# Minibinder mutations against nickel superoxide dismutase

The target is nickel superoxide dismutase.

Target sequence: MKNKLLDIVYPTNYAFAHCDIPCGIYDPHTAQLDALTVVRMNQLIADLGDDSERQTKLGRYMSVKETHAESCKNELRIIWADYFRPEHLEKYPELHDLFWKAMKNASKTRQQVSLEAAEELLESVRKIAEIFWASKGSETKRQAFPSPAGGEIVYPVSN

Starting minibinder: MNVDFYEFEGRLTFIYYSEDEFESDYMSEEELAELIYDIAHHLGMEVYERDGYYYVRYRGREYRFVYVIPLLFFRIIYFE

Folding the sequences together gives this model.
């Protein structure tokens, strides 16, 4: 009898959500939400006051920023390496440049407090998401996500 | 509740956002079930359990829970 619970993700299975073969799921949403989290951490760091909580909050925000910038890069590498094929490059010649810029901006905003680099990362990821959905035959929209960071993320158009 | 969703090629994806960070990447079956039911009720979708699987109905179609990705402020939940 098949174990019905094998399809439920527990916290220890977080890394399996990035696997491309057992899951069969390529989803640019994870990379977009990672980038949005990086944007939010940069905003929170910029808004820190001089109260007694400053050092604790700064340490946490920096840790979250670094972790999510790295996670964003990992998600993008999976899509770049495992989803996109040579024929996509013919149709979308800017594709490698988008990934390259995203990697460089992710590294910059991981190493530095840089809202500018975080926003450029998010824009690169949104453009990659638009290409991803277009390659699957879907139109897209940019929609405000109800998040304190503000900003938009890319969704496929629902039928 | 801050949730959005979309459907594409037979997959229904929910994106849940919490204003407070989740305490853990771990999510018990009870916490997952509670979140799925809360999302479905918020969106006005029928939700039920059959043979140990969670299901939602959207636009007359039945979708079965497949997977959840836990992020610090988000849960991405897939149904197919």

All structures and binding outcomes here are computed predictions, and none comes from an assay.

## Trial 1: L32Y, D51Y, Y67H, V68W

The starting binder is the first template, the design each variant is compared with. Its helical Leu32 contacts target Ile8, loop Asp51 grazes target Lys4, and strand residues Tyr67 and Val68 meet target Ala17 and Val9. Carrying these mutations, the binder is essentially unchanged in predicted binding, and the template stays. The pose moves and all four positions make faint contacts or none, suggesting that the original ones contribute little.

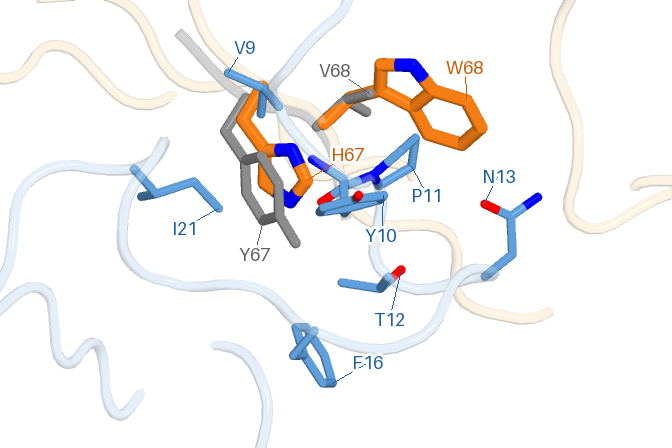
Y67H and V68W with target Val9, Thr12 and Ile21; old side chains are gray, new ones orange and target residues blue. In every panel, a dashed line is a polar contact in that particular model; the text counts only contacts that most of the models share.

## Trial 2: F5Y, F74Y

Both positions lie in strands: binder Phe5 has no stable contact, while Phe74 rests against target Leu33 and Phe145. With both mutations, the binder is expected to bind more tightly and becomes the template. Tyr74 keeps both partners, Tyr5 has none, and a changed pose adds contacts with target Leu5 and Tyr10. Neither hydroxyl can be credited separately.

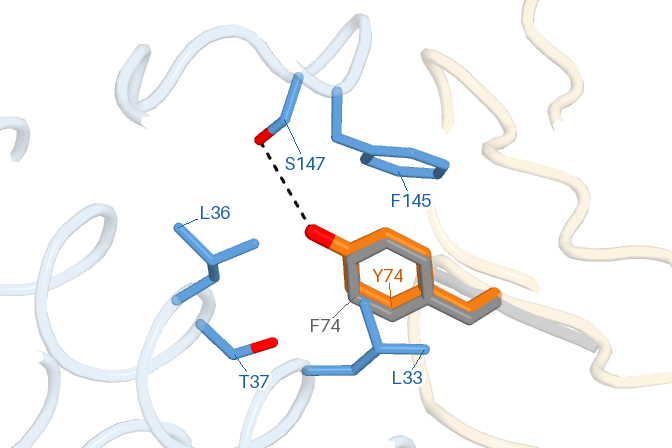
F74Y with target Leu33 and Phe145.

## Trial 3: F8R, D51I, G52N, R59N

Binder Phe8, in the first strand, contacts target Trp133, Lys136, Ser138 and Pro156. In the loops, Asp51 is free, Gly52 forms a backbone hydrogen bond with target Leu5, and Arg59 brushes target Asn159. The predicted result is a loss of binding. Arg8 retains only target Trp133 and Ser138, and the other three make no lasting contact. Losing the aromatic ring or the backbone bond could be responsible.

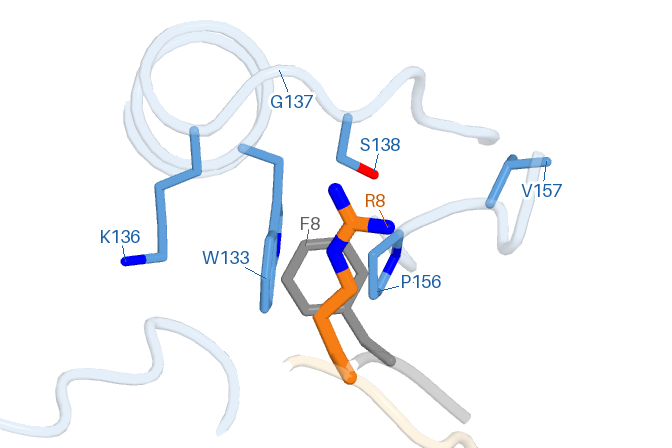
F8R with target Trp133, Lys136, Ser138 and Pro156.

## Trial 4: Y53N, Y54W, Y67D, L71W

These binder strand residues all touch the target: Tyr53 at Lys4, Tyr54 at Leu5, Tyr67 at Ile25, and Leu71 at Thr30 and Leu33. The variant sharply reduces predicted affinity. It cannot be placed reliably on the target, so its contacts are unknown. Crowding by Trp71 or the charge of Asp67 beside a nonpolar residue are possible causes.

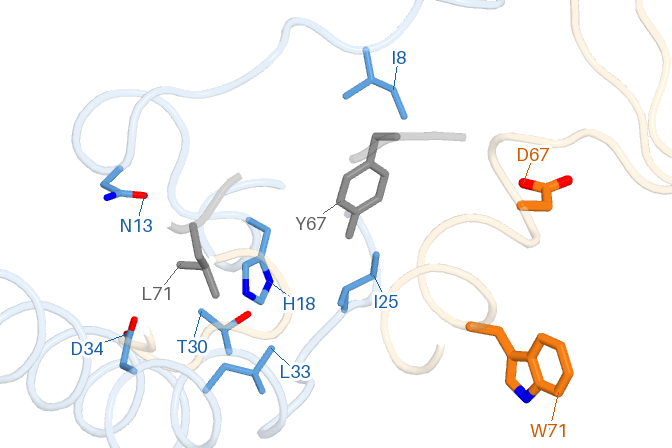
L71W and Y67D laid onto the template's pose, with target Ile25, Thr30 and Leu33.

## Trial 5: R11I, Y17W, Y53L, Y67A

In the binder's strands, Arg11 and Tyr67 contact target Ile25, Tyr17 meets target Phe145 and Pro148, and Tyr53 meets target Lys4. The computed verdict is weaker binding. Trp17 gains a hydrogen bond to the backbone of target Pro146 and Leu53 reaches target Pro11, but Ile11 and Ala67 disengage. The first strand also loses contacts, so the losses may outweigh the new bond.

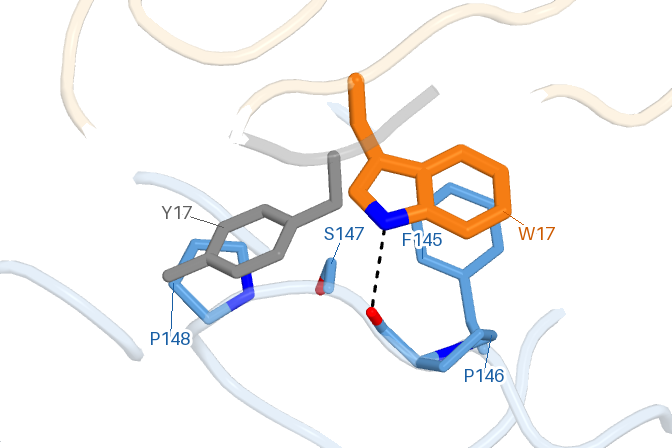
Y17W with target Phe145, Pro146, Ser147 and Pro148.

## Trial 6: E7K, Y67F, F73Y, I76F

Binder Glu7 makes a backbone hydrogen bond to target Ser158, and Tyr67 touches target Ile25. Loop Phe73 lies against target Thr37 and Met41, and strand Ile76 against target Thr30 and Leu33. In the model, these mutations appear to compromise binding. Lys7 and Phe67 keep their partners, but Tyr73 moves to target Thr67 and His68, and Phe76 to target Asp27, His29 and Thr30. The larger side chains may displace the binder from its nonpolar contacts.

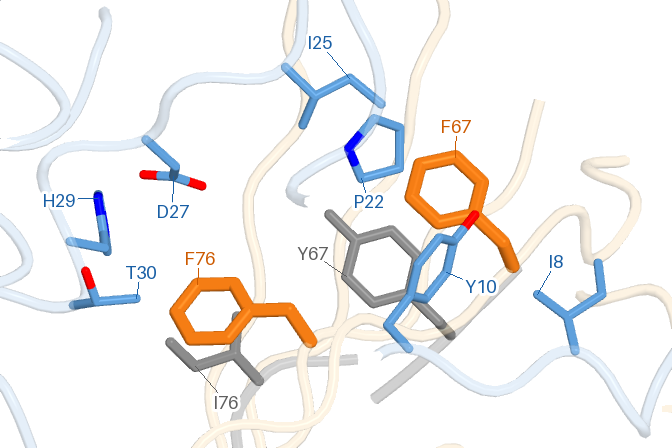
Y67F and I76F with target Ile8, Ile25, Asp27, His29 and Thr30.

## Trial 7: Y78W

Binder Tyr78, in the last strand, touches target Ile25 and hydrogen-bonds to target Asp27. Carrying Y78W, the binder is about level with the template in predicted binding, and the template stays. Trp78 makes no persistent contact, which suggests that the tyrosine's interactions add little here.

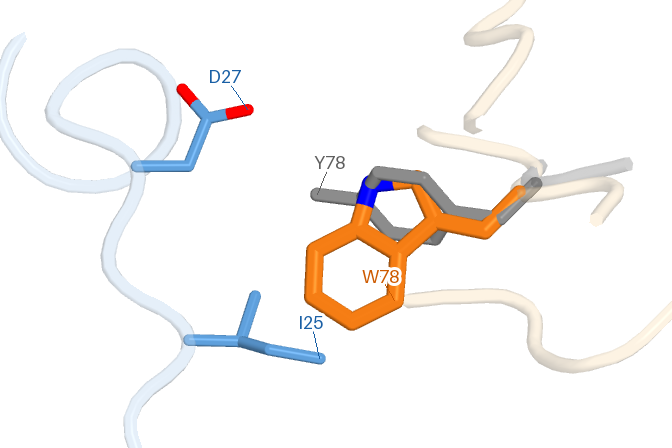
Y78W with target Ile25 and Asp27.

## Trial 8: F8Y

Binder Phe8 sits among target Trp133, Lys136, Ser138 and Pro156. With F8Y, the binder is expected to bind less tightly. Tyr8 hydrogen-bonds to the backbone of target Lys136 but leaves target Ser138 and Pro156. The bond may not repay the cost of desolvating a hydroxyl.

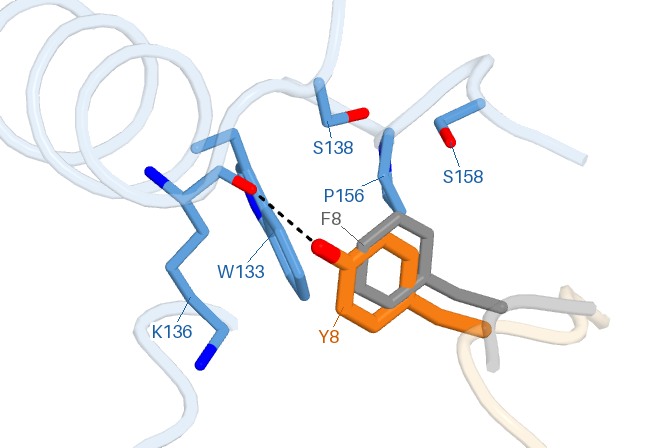
F8Y with target Trp133, Lys136, Ser138 and Pro156.

## Trial 9: Y17E, L32R

Binder Tyr17 contacts target Phe145 and Pro148, and Leu32 contacts target Leu5 and Tyr10. The prediction for this pair is a loss of binding. Glu17 keeps target Phe145 and hydrogen-bonds to target Ser147 but loses the proline, while Arg32 only skims target Tyr14. Charge probably suits these largely nonpolar surfaces poorly, though either mutation could dominate.

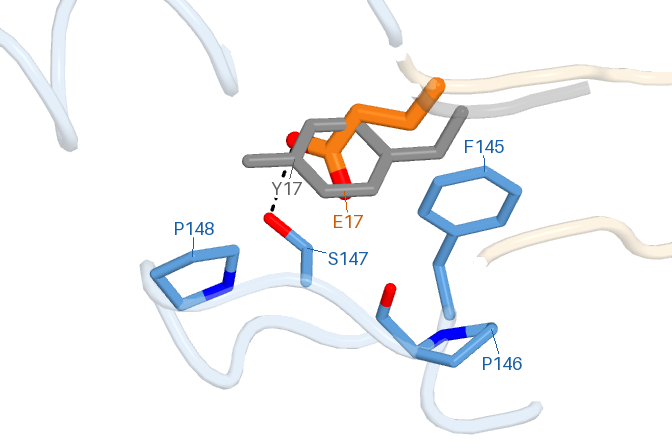
Y17E with target Phe145, Ser147 and Pro148.

## Trial 10: D4S

Binder Asp4, in the first strand, hydrogen-bonds to target Gln143 and Tyr155 and lies against target Phe145 and Tyr155. D4S enhances predicted affinity and enters the template. Ser4 gives up the glutamine bond but keeps the rest. A small, neutral hydrogen-bonding group is probably easier to bury beside two aromatic rings than a carboxylate.

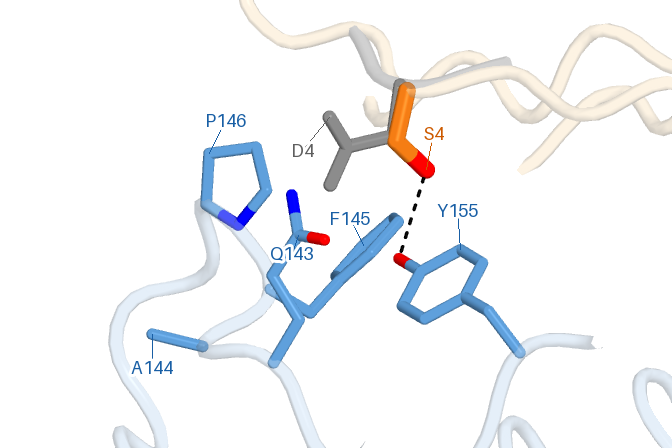
D4S with target Gln143, Phe145 and Tyr155.

## Trial 11: F8Y, Y67F

Binder Phe8 still contacts target Trp133, Lys136, Ser138 and Pro156, and Tyr67 touches target Ile25. The modelled outcome is weaker binding. Tyr8 now keeps all four partners and bonds to the backbone of target Lys136, while Phe67 moves to target Ile8 and binder Arg11 leaves target Ile25. This fits a cost for the hydroxyl at position 8, although Y67F may contribute.

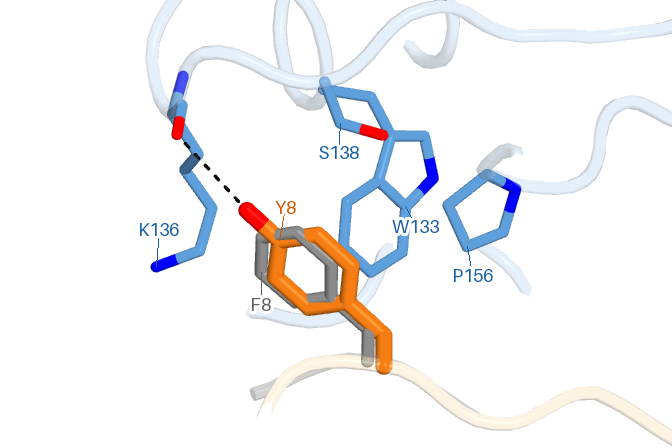
F8Y with target Trp133, Lys136, Ser138 and Pro156.

## Trial 12: D25P, E34D, I76V, Y78H

Binder Asp25, in a loop, grazes target Pro11 and Thr12, and helical Glu34 has no stable partner. Ile76 contacts target Leu33, and Tyr78 hydrogen-bonds to target Asp27. Together the mutations appear to boost predicted binding greatly, and all four enter the template. Val76 and His78 both settle against target His29, with His78 hydrogen-bonding to it; Pro25 only brushes target Ile8, and Asp34 stays free. The smaller strand residues may fit the target helix better, but this trial cannot apportion the gain.

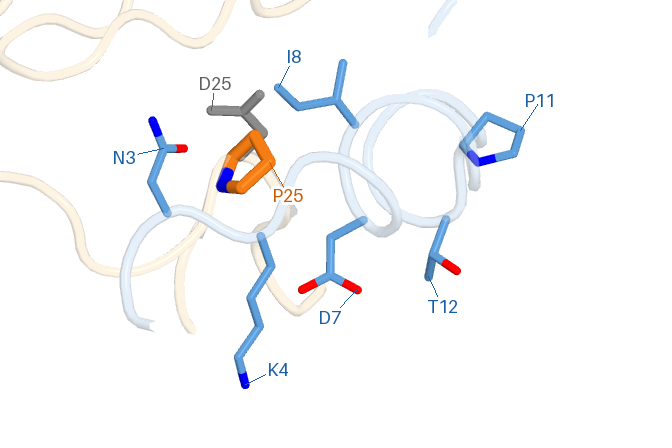
D25P with target Ile8, Pro11 and Thr12.

## Trial 13: M27K

Binder Met27 lies in a loop without lasting target contact. Carrying M27K, the binder is impaired in predicted binding. Lys27 is equally detached, though the pose changes and binder Tyr67 leaves target Ile21. Direct contacts do not explain the result.

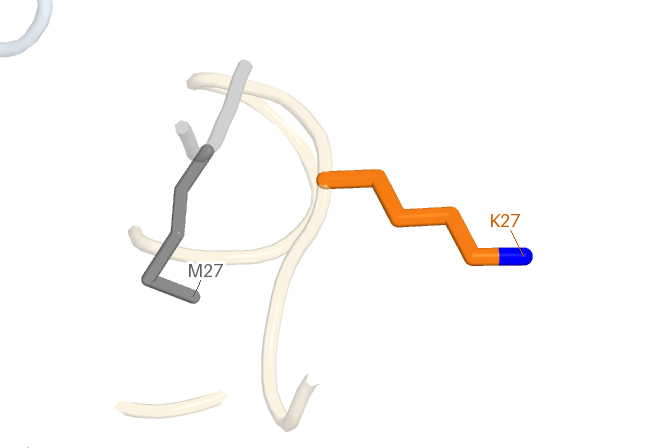
M27K, with the old binder laid onto the new pose and no target residue close enough to draw.

## Trial 14: E21L, Y54F

Binder Glu21, in a loop, forms a salt bridge with target Arg60, while Tyr54 now has no stable contact. With both mutations, the binder is expected to bind less tightly. Phe54 reaches target Leu5 and Leu21 disengages, leaving binder Phe22 and Glu23 to meet target Arg60. The replacement salt bridge may be a poorer fit, but neither mutation is isolated.

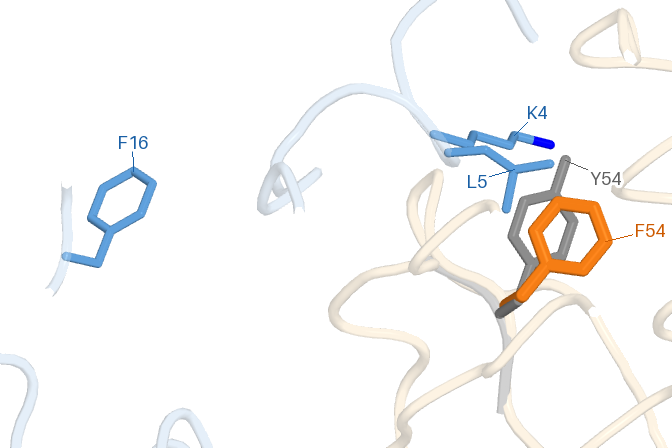
Y54F with target Lys4, Leu5 and Phe16.

## Trial 15: H78Y

Binder His78 rests against target His29 and hydrogen-bonds to it. The prediction for restoring tyrosine is a large loss of binding. Tyr78 makes both kinds of contact in an altered pose, so the contacts alone offer no explanation. Histidine clearly matters in this template, perhaps because its smaller ring suits the arrangement reached in trial 12.

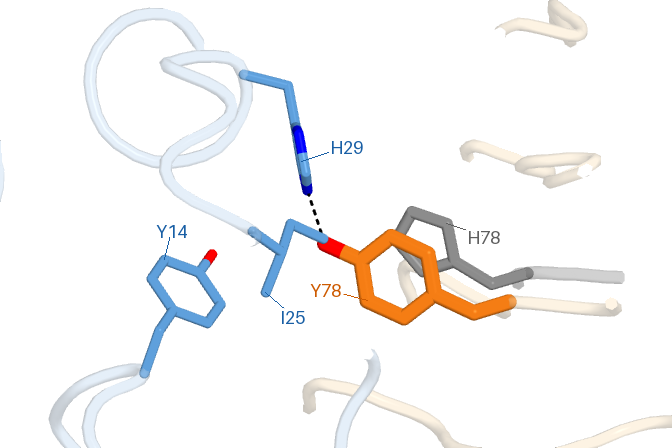
H78Y with target Tyr14, Ile25 and His29.

## Trial 16: V66R

Binder Val66, in a strand, makes only glancing contact with target His18. V66R is roughly neutral for predicted affinity, and the template stays. Arg66 just reaches target Asp7, consistent with a peripheral position.

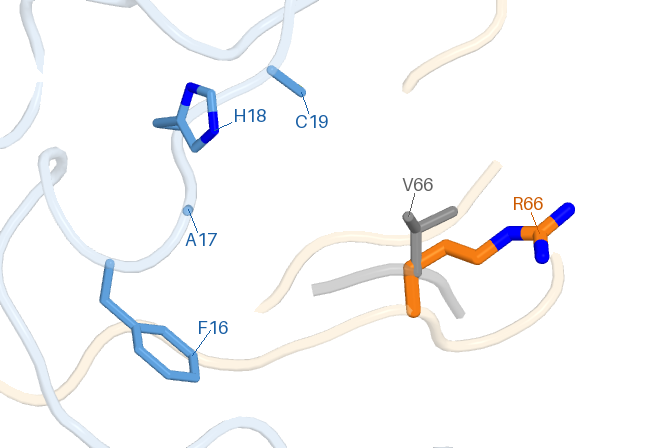
V66R with target Phe16, Ala17, His18 and Cys19.

## The final design

The best design comes from trial 12 and carries D4S, F5Y, D25P, E34D, F74Y, I76V and Y78H. It is predicted to bind far better than the starting binder, with a confidently modelled interface.

Final sequence: MNVSYYEFEGRLTFIYYSEDEFESPYMSEEELADLIYDIAHHLGMEVYERDGYYYVRYRGREYRFVYVIPLLFYRVIHFE

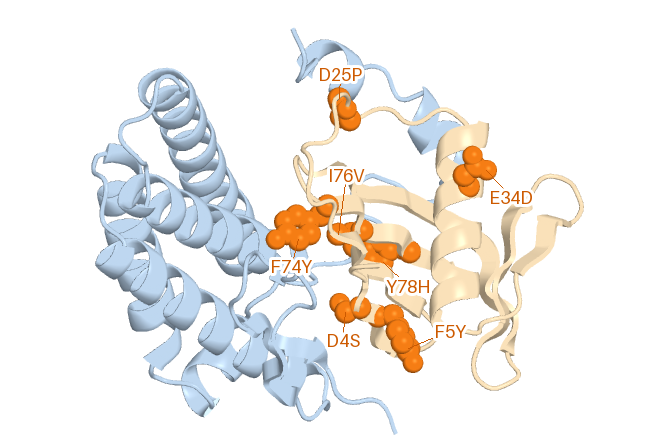
The final complex, with the target pale blue, the binder pale orange and side chains that differ from the start as orange spheres.

## What the predictions favor

Single mutations give the firmest guidance. The predictions favor histidine at binder position 78 against target His29, a small neutral serine at 4 bonding to target Tyr155, and phenylalanine at 8 against target Trp133 and Lys136.

The remaining preferences rest on grouped mutations or final contacts. Binder Ile15, Tyr17, Leu71 and Tyr74 provide nonpolar or aromatic cover for target Leu33 and Phe145, and the compact Val76 adjoins target His29. Binder Leu72 and Phe73 supply nonpolar contact with target Val64, His68, Thr37 and Met41. Binder Tyr6 bonds to target Asp27, and the acidic Glu21 pairs with target Arg60.

The predictions disfavor tyrosine at binder position 8, tyrosine at 78 in the final template, and lysine at 27. Less certainly, they argue against charge at 8 or 17 and extra bulk at 71, 73 or 76. An added hydrogen bond does not by itself ensure better predicted binding.